The target is LigA from Nocardioidaceae: MALKRLRGEVIKKVRSAAEAEESRAIIEELRAITDRQRVRIGDLERELARVSPQVAALEARLETLRDTVERGNIATTAAAGGDVDTAAIWAEIQRQQEQVRARITAAMRFEERLRRLEDGNRVG

The starting minibinder: MSFRELYIRLVFQQAYVIKEQFNGADPEDREIFRRARRQFRRGDYREAERLVDEFRRRVRRRA

All structures here were computed and all outcomes came from comparing predicted interfaces, so nothing was measured.

## Variant 1: R9L+Q13W

R9L+Q13W changed two residues in the binder's first helix. Arg9 had rested on target Val55 and formed a salt bridge with Glu59, while Gln13 touched target Leu58, Glu59 and Leu62 and made hydrogen bonds to Val55 and Q97's side of the site. Predicted binding worsened, and the starting design remained the current lead. The variant could not be placed reliably; the lost charge pair or the bulky tryptophan may have been responsible.

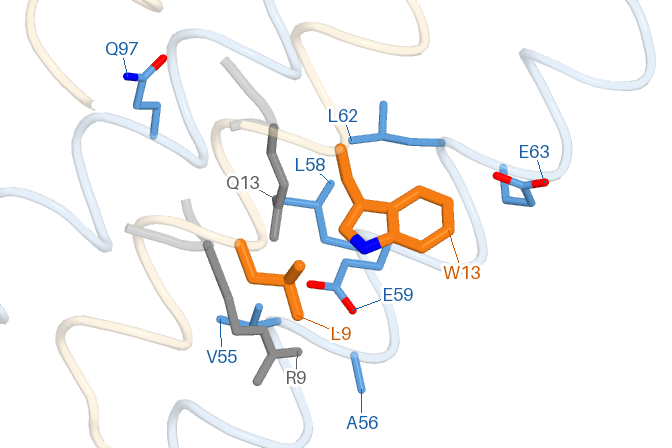
R9L+Q13W near target Val55, Glu59 and Leu62, with old side chains gray, new ones orange and target residues blue. Only one of the repeated predictions is pictured each time, with dashes for its possible hydrogen bonds; the description keeps to bonds found in a majority of the models.

## Variant 2: Q13I

Q13I alone replaced the glutamine lying against target Leu58, Glu59 and Leu62. The prediction was an improvement, and this became the current lead. Ile13 nestled against target Leu58, Glu59 and Gln97, and binder Phe3 picked up target Met108. A compact hydrophobe probably suited this leucine-lined patch well enough to outweigh the lost hydrogen bonds.

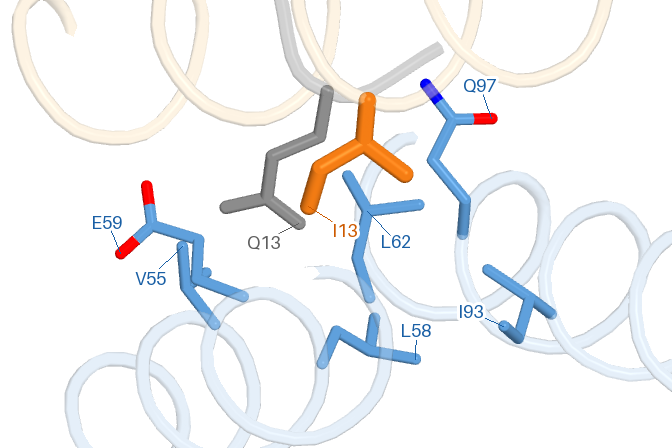
Q13I beside target Leu58, Glu59, Leu62 and Gln97.

## Variant 3: L10Q+N23G

L10Q+N23G altered binder Leu10, which contacted target Val55, Gln97, Val100, Arg101 and Ile104, and Asn23, a binder loop residue with no lasting partner. The pair appeared to compromise predicted binding severely. No dependable binding geometry emerged, so the contacts could not explain the loss or assign it to either swap.

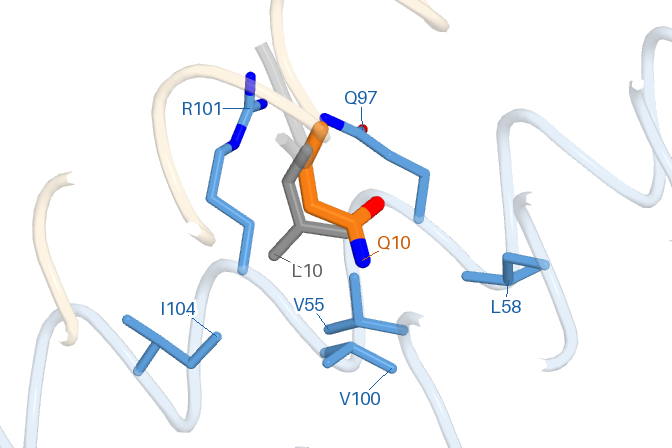
L10Q laid onto the earlier pose, among target Val55, Gln97 and Val100.

## Variant 4: L10F+I13A

L10F+I13A enlarged the same leucine and trimmed the isoleucine touching target Leu58, Glu59 and Gln97. Modelled engagement with the target faded sharply, and the binder's position became uncertain. Crowding at one site and a cavity at the other were both plausible.

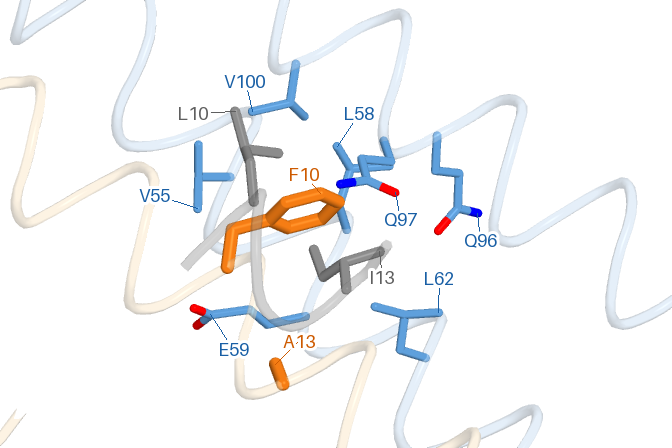
L10F+I13A with target Leu58, Leu62, Gln97 and Val100.

## Variant 5: R9M

R9M removed the charge from binder Arg9, which lay over target Val55 and paired with Glu59. Predicted binding worsened greatly, with no trustworthy placement. Methionine retains a long, greasy stem, so the missing charged tip was the likely cause.

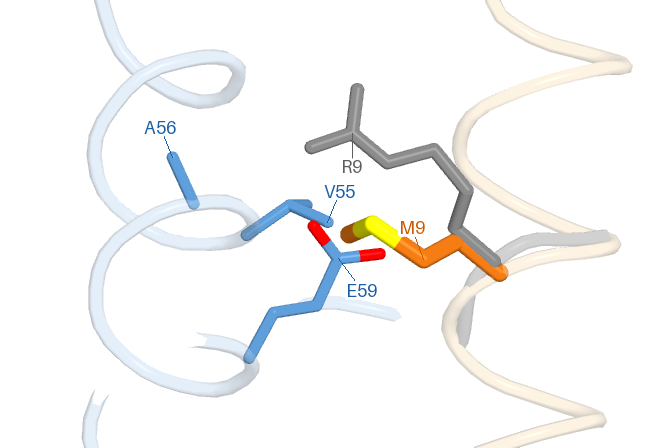
R9M superimposed on the earlier pose, near target Val55, Ala56 and Glu59.

## Variant 6: R9K

R9K exchanged the arginine facing target Glu59 for another positive residue. The computed result was a large regression from the current lead, and the new contacts were unresolved. Charge alone seemed insufficient: arginine reaches farther than lysine and can offer a carboxylate two hydrogen bonds at once.

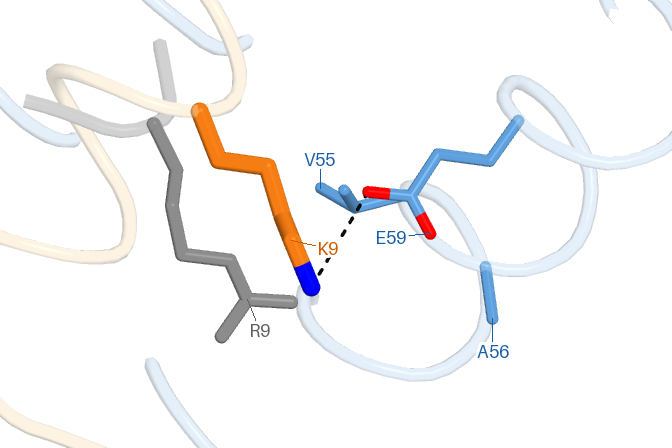
R9K opposite target Val55, Ala56 and Glu59.

## Variant 7: L10W+Y16L

L10W+Y16L replaced binder Leu10, between target Val55 and Val100, and binder Tyr16, which leaned on target Leu62 and Arg66. In the prediction, these swaps appeared to compromise binding badly, leaving no clear docking arrangement. Tryptophan may have been too large, though losing the tyrosine could also have mattered.

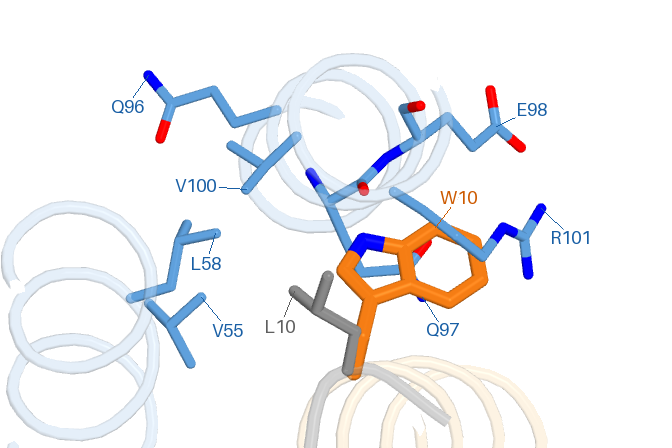
L10W laid onto the earlier pose, among target Val55, Gln97, Val100 and Arg101.

## Variant 8: V11Y

V11Y put a ring on a first-helix position that only grazed target Gln97. The variant's predicted engagement faded. Tyr11 merely brushed target Gln97 and Arg101, and these marginal contacts did not explain the decline.

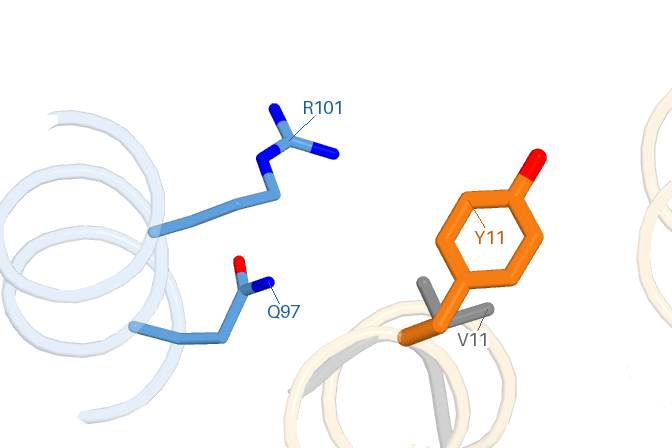
V11Y near target Gln97 and Arg101.

## Variant 9: F3M

F3M changed the binder phenylalanine at the start of the first helix, surrounded by target Leu44, Glu47, Leu48, Ile104, Ala107 and Met108. Computed binding worsened, and the complex could not be modelled with confidence. A flexible methionine probably filled this broad, mostly hydrophobic pocket less well than a rigid ring.

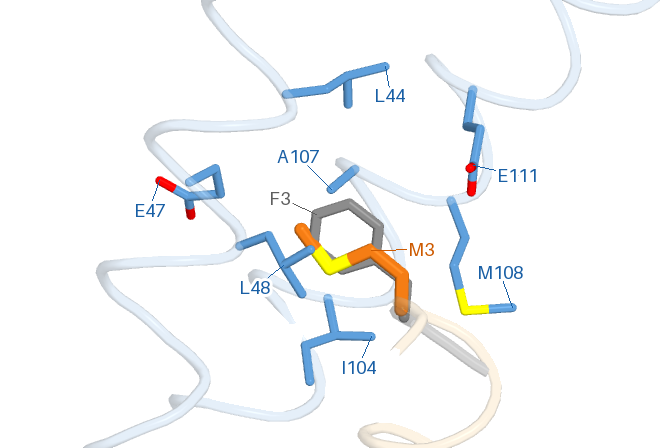
F3M among target Leu44, Leu48, Ile104 and Met108.

## Variant 10: L6H

L6H replaced binder Leu6, which sat against target Leu48, Ser52, Val55 and Ile104. The prediction was a steep regression from the current lead. The histidine's contacts were uncertain, but burying a polar ring among mostly aliphatic neighbors was likely costly.

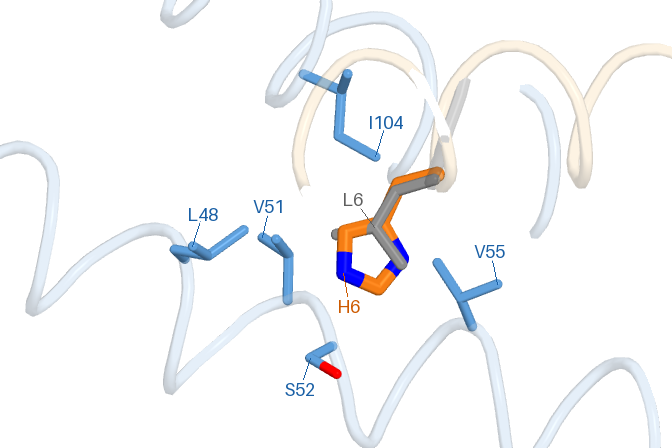
L6H overlaid on the earlier pose, beside target Leu48, Ser52, Val55 and Ile104.

## Variant 11: Y7L+I13R

Y7L+I13R swapped binder Tyr7, which covered target Arg101, Ile104 and Met108, and binder Ile13, next to target Leu58. Together they appeared to compromise modelled binding heavily, and no reliable pose remained. Either the lost aromatic surface or a long, charged residue in the leucine-lined patch could have been to blame.

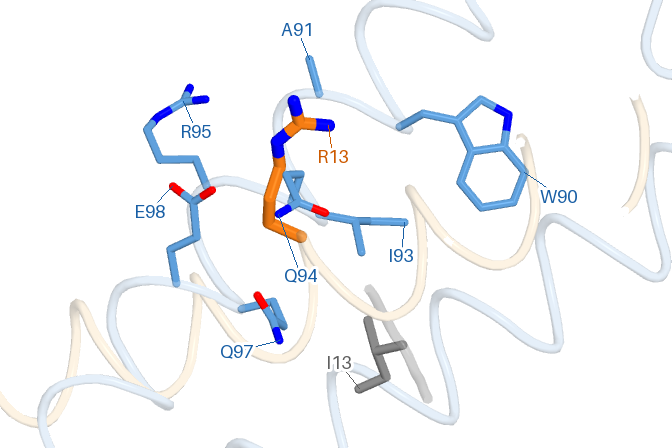
I13R laid onto the earlier pose, with target Trp90, Ile93, Gln94 and Gln97.

## Variant 12: S2T+N23G

S2T+N23G changed two binder loop residues: Ser2, which skimmed target Leu48, and Asn23, which had no consistent contact. Predicted engagement intensified, and both swaps entered the current lead. Thr2 still only skimmed Leu48 and Gly23 found no steady partner, so the contacts did not account for the gain. An effect on the ends of the first helix was conceivable, but neither swap could be credited alone.

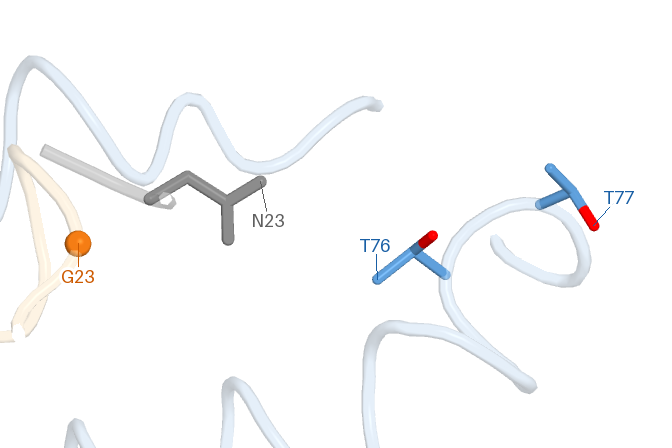
N23G with target Thr76 and Thr77.

## Variant 13: F3H+Q21Y

F3H+Q21Y altered binder Phe3, in the pocket around target Leu44 and Ile104, and binder Gln21, which touched target Trp90. Predicted binding worsened markedly, without a convincing placement. Histidine's polarity probably suited the pocket poorly, although the tyrosine may have contributed.

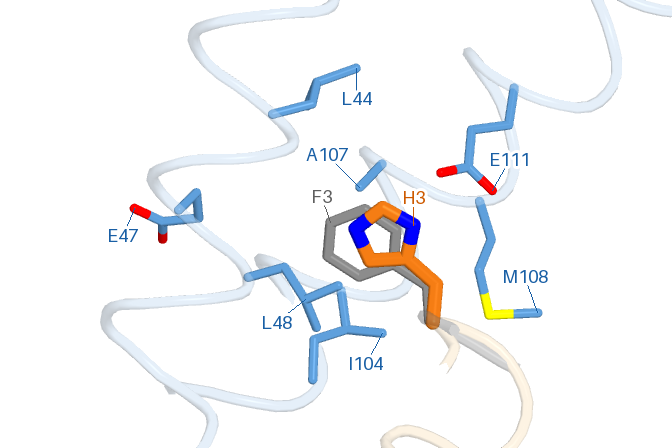
F3H among target Leu44, Leu48, Ile104 and Met108.

## Variant 14: I18E

I18E put an acid at a first-helix position with no persistent target contact. It was a computed improvement on the current lead and was carried forward. Glu18 only just reached target Gln94, while binder Leu10 lost its backbone hydrogen bond to target Gln97 and its contact with Ile104. None of this explained the gain; perhaps an exposed position was better served by a charged residue.

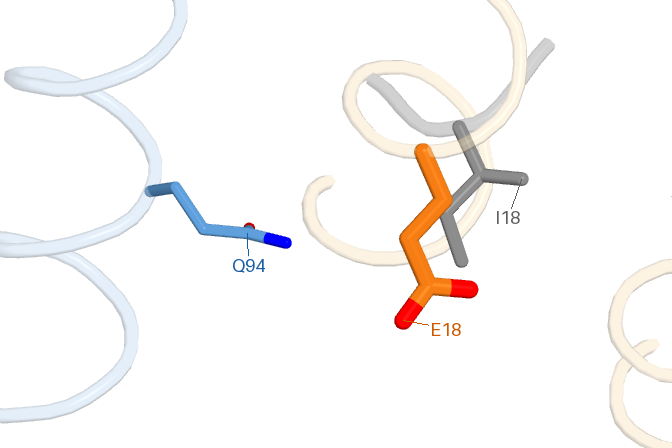
I18E near target Gln94.

## Variant 15: L10N+Y16E

L10N+Y16E replaced binder Leu10, then touching target Val55, Gln97, Val100 and Arg101, and binder Tyr16, against target Leu62, Arg66 and Trp90. The pair appeared roughly neutral for predicted binding and was not kept. Asn10 hydrogen-bonded to target Gln97 and Glu16 formed a salt bridge with target Arg66, while binder Phe3, Tyr7 and Arg9 each shed some packing. The new polar interactions may have offset those losses.

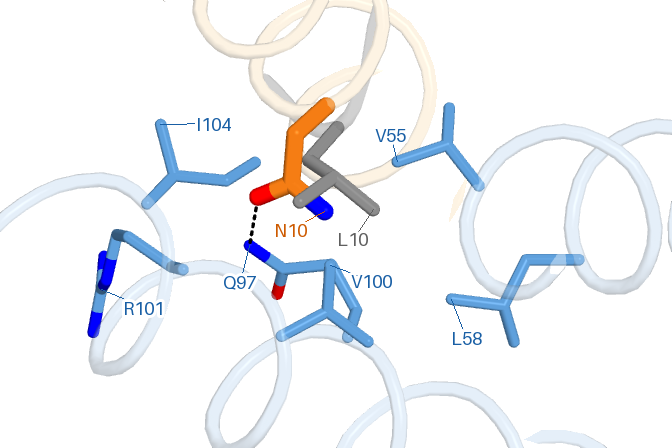
L10N beside target Gln97, Arg101 and Ile104.

## Variant 16: L10Q

L10Q alone changed the leucine between target Val55 and Val100. Modelled engagement remained about steady, and the current lead stood. Gln10 hydrogen-bonded to target Gln97 and lay against Arg101, and binder Gln21 gained a hydrogen bond to target Gln94, plausibly compensating for lost hydrophobic contact. Variant 3 differed from this one only in lacking S2T and I18E, so tolerance of glutamine seemed to depend on the rest of the binder.

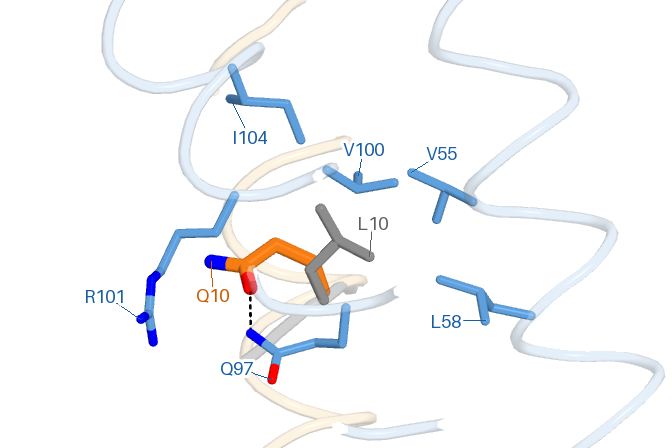
L10Q beside target Val55, Gln97, Val100 and Arg101.

## Variant 17: L10F

L10F alone put a ring in place of that leucine, amid target Val55, Gln97, Val100 and Arg101. Predicted binding worsened sharply. Phe10 traded target Val55 for Ile104, while binder Phe3 lost target Ile104 and Met108, and binder Tyr7 lost target Arg101. The ring may have pushed its neighbors off the target without a hydrogen bond to compensate.

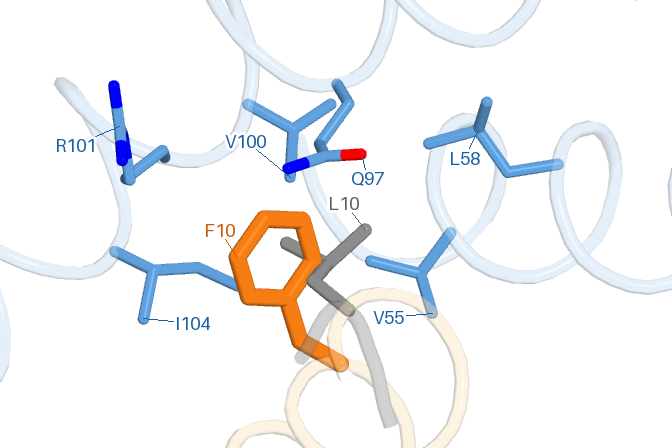
L10F among target Gln97, Val100, Arg101 and Ile104.

## Variant 18: V17K+E20R

V17K+E20R placed positive charges late in the first helix, where Val17 touched target Trp90 and Gln94 and binder Glu20 rested on the same tryptophan. The prediction was a regression from the current lead. Lys17 kept the valine's partners and hydrogen-bonded to target Gln94 and Gln97, and Arg20 reached target Val69 as well as Trp90. The added contacts did not explain the drop; desolvating the lysine or repulsion between the new charges might have outweighed them.

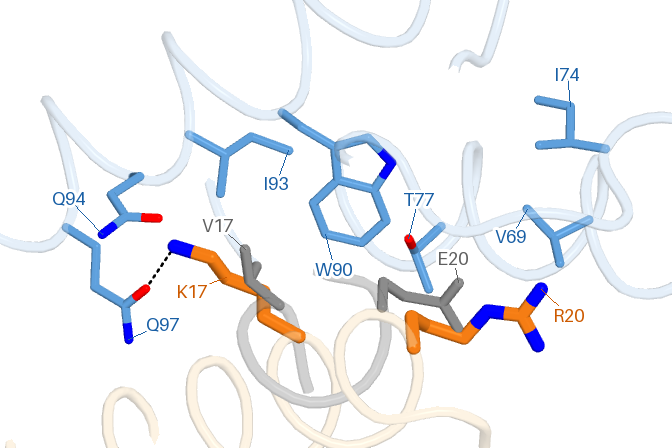
V17K+E20R near target Val69, Trp90, Gln94 and Gln97.

## The resulting design

The best design was variant 14, carrying S2T+Q13I+I18E+N23G. It ranked far above the start, with a confidently predicted interface.

Its sequence: MTFRELYIRLVFIQAYVEKEQFGGADPEDREIFRRARRQFRRGDYREAERLVDEFRRRVRRRA

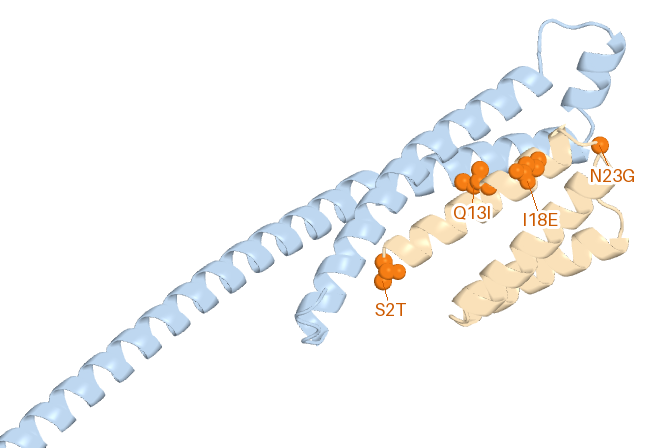
The whole final complex, with the target pale blue, the binder pale orange and side chains that differ from the start as orange spheres.

The predictions favor a binder that lays one largely hydrophobic helix face along LigA's helices. That means phenylalanine at position 3 in the pocket around target Leu44 and Met108, leucine at 6 against target Leu48 and Val55, and isoleucine at 13 beside target Leu58. At 9 they favor arginine paired with target Glu59; neither lysine nor methionine could stand in. Position 10 suits leucine, with amides that hydrogen-bond to target Gln97 tolerated in the final background.

Binder Tyr7 and Gln14 on target Arg101, Tyr16 on target Leu62 and Arg66, and Val17 and Glu20 on target Trp90 complete the modelled interface, though none was tested alone. At the margins, the predictions favor binder Glu18, and Thr2 together with Gly23. They argue against aromatic bulk at 10 or 11, histidine in the hydrophobic patch at 6 and probably at 3, and positive charges at both 17 and 20.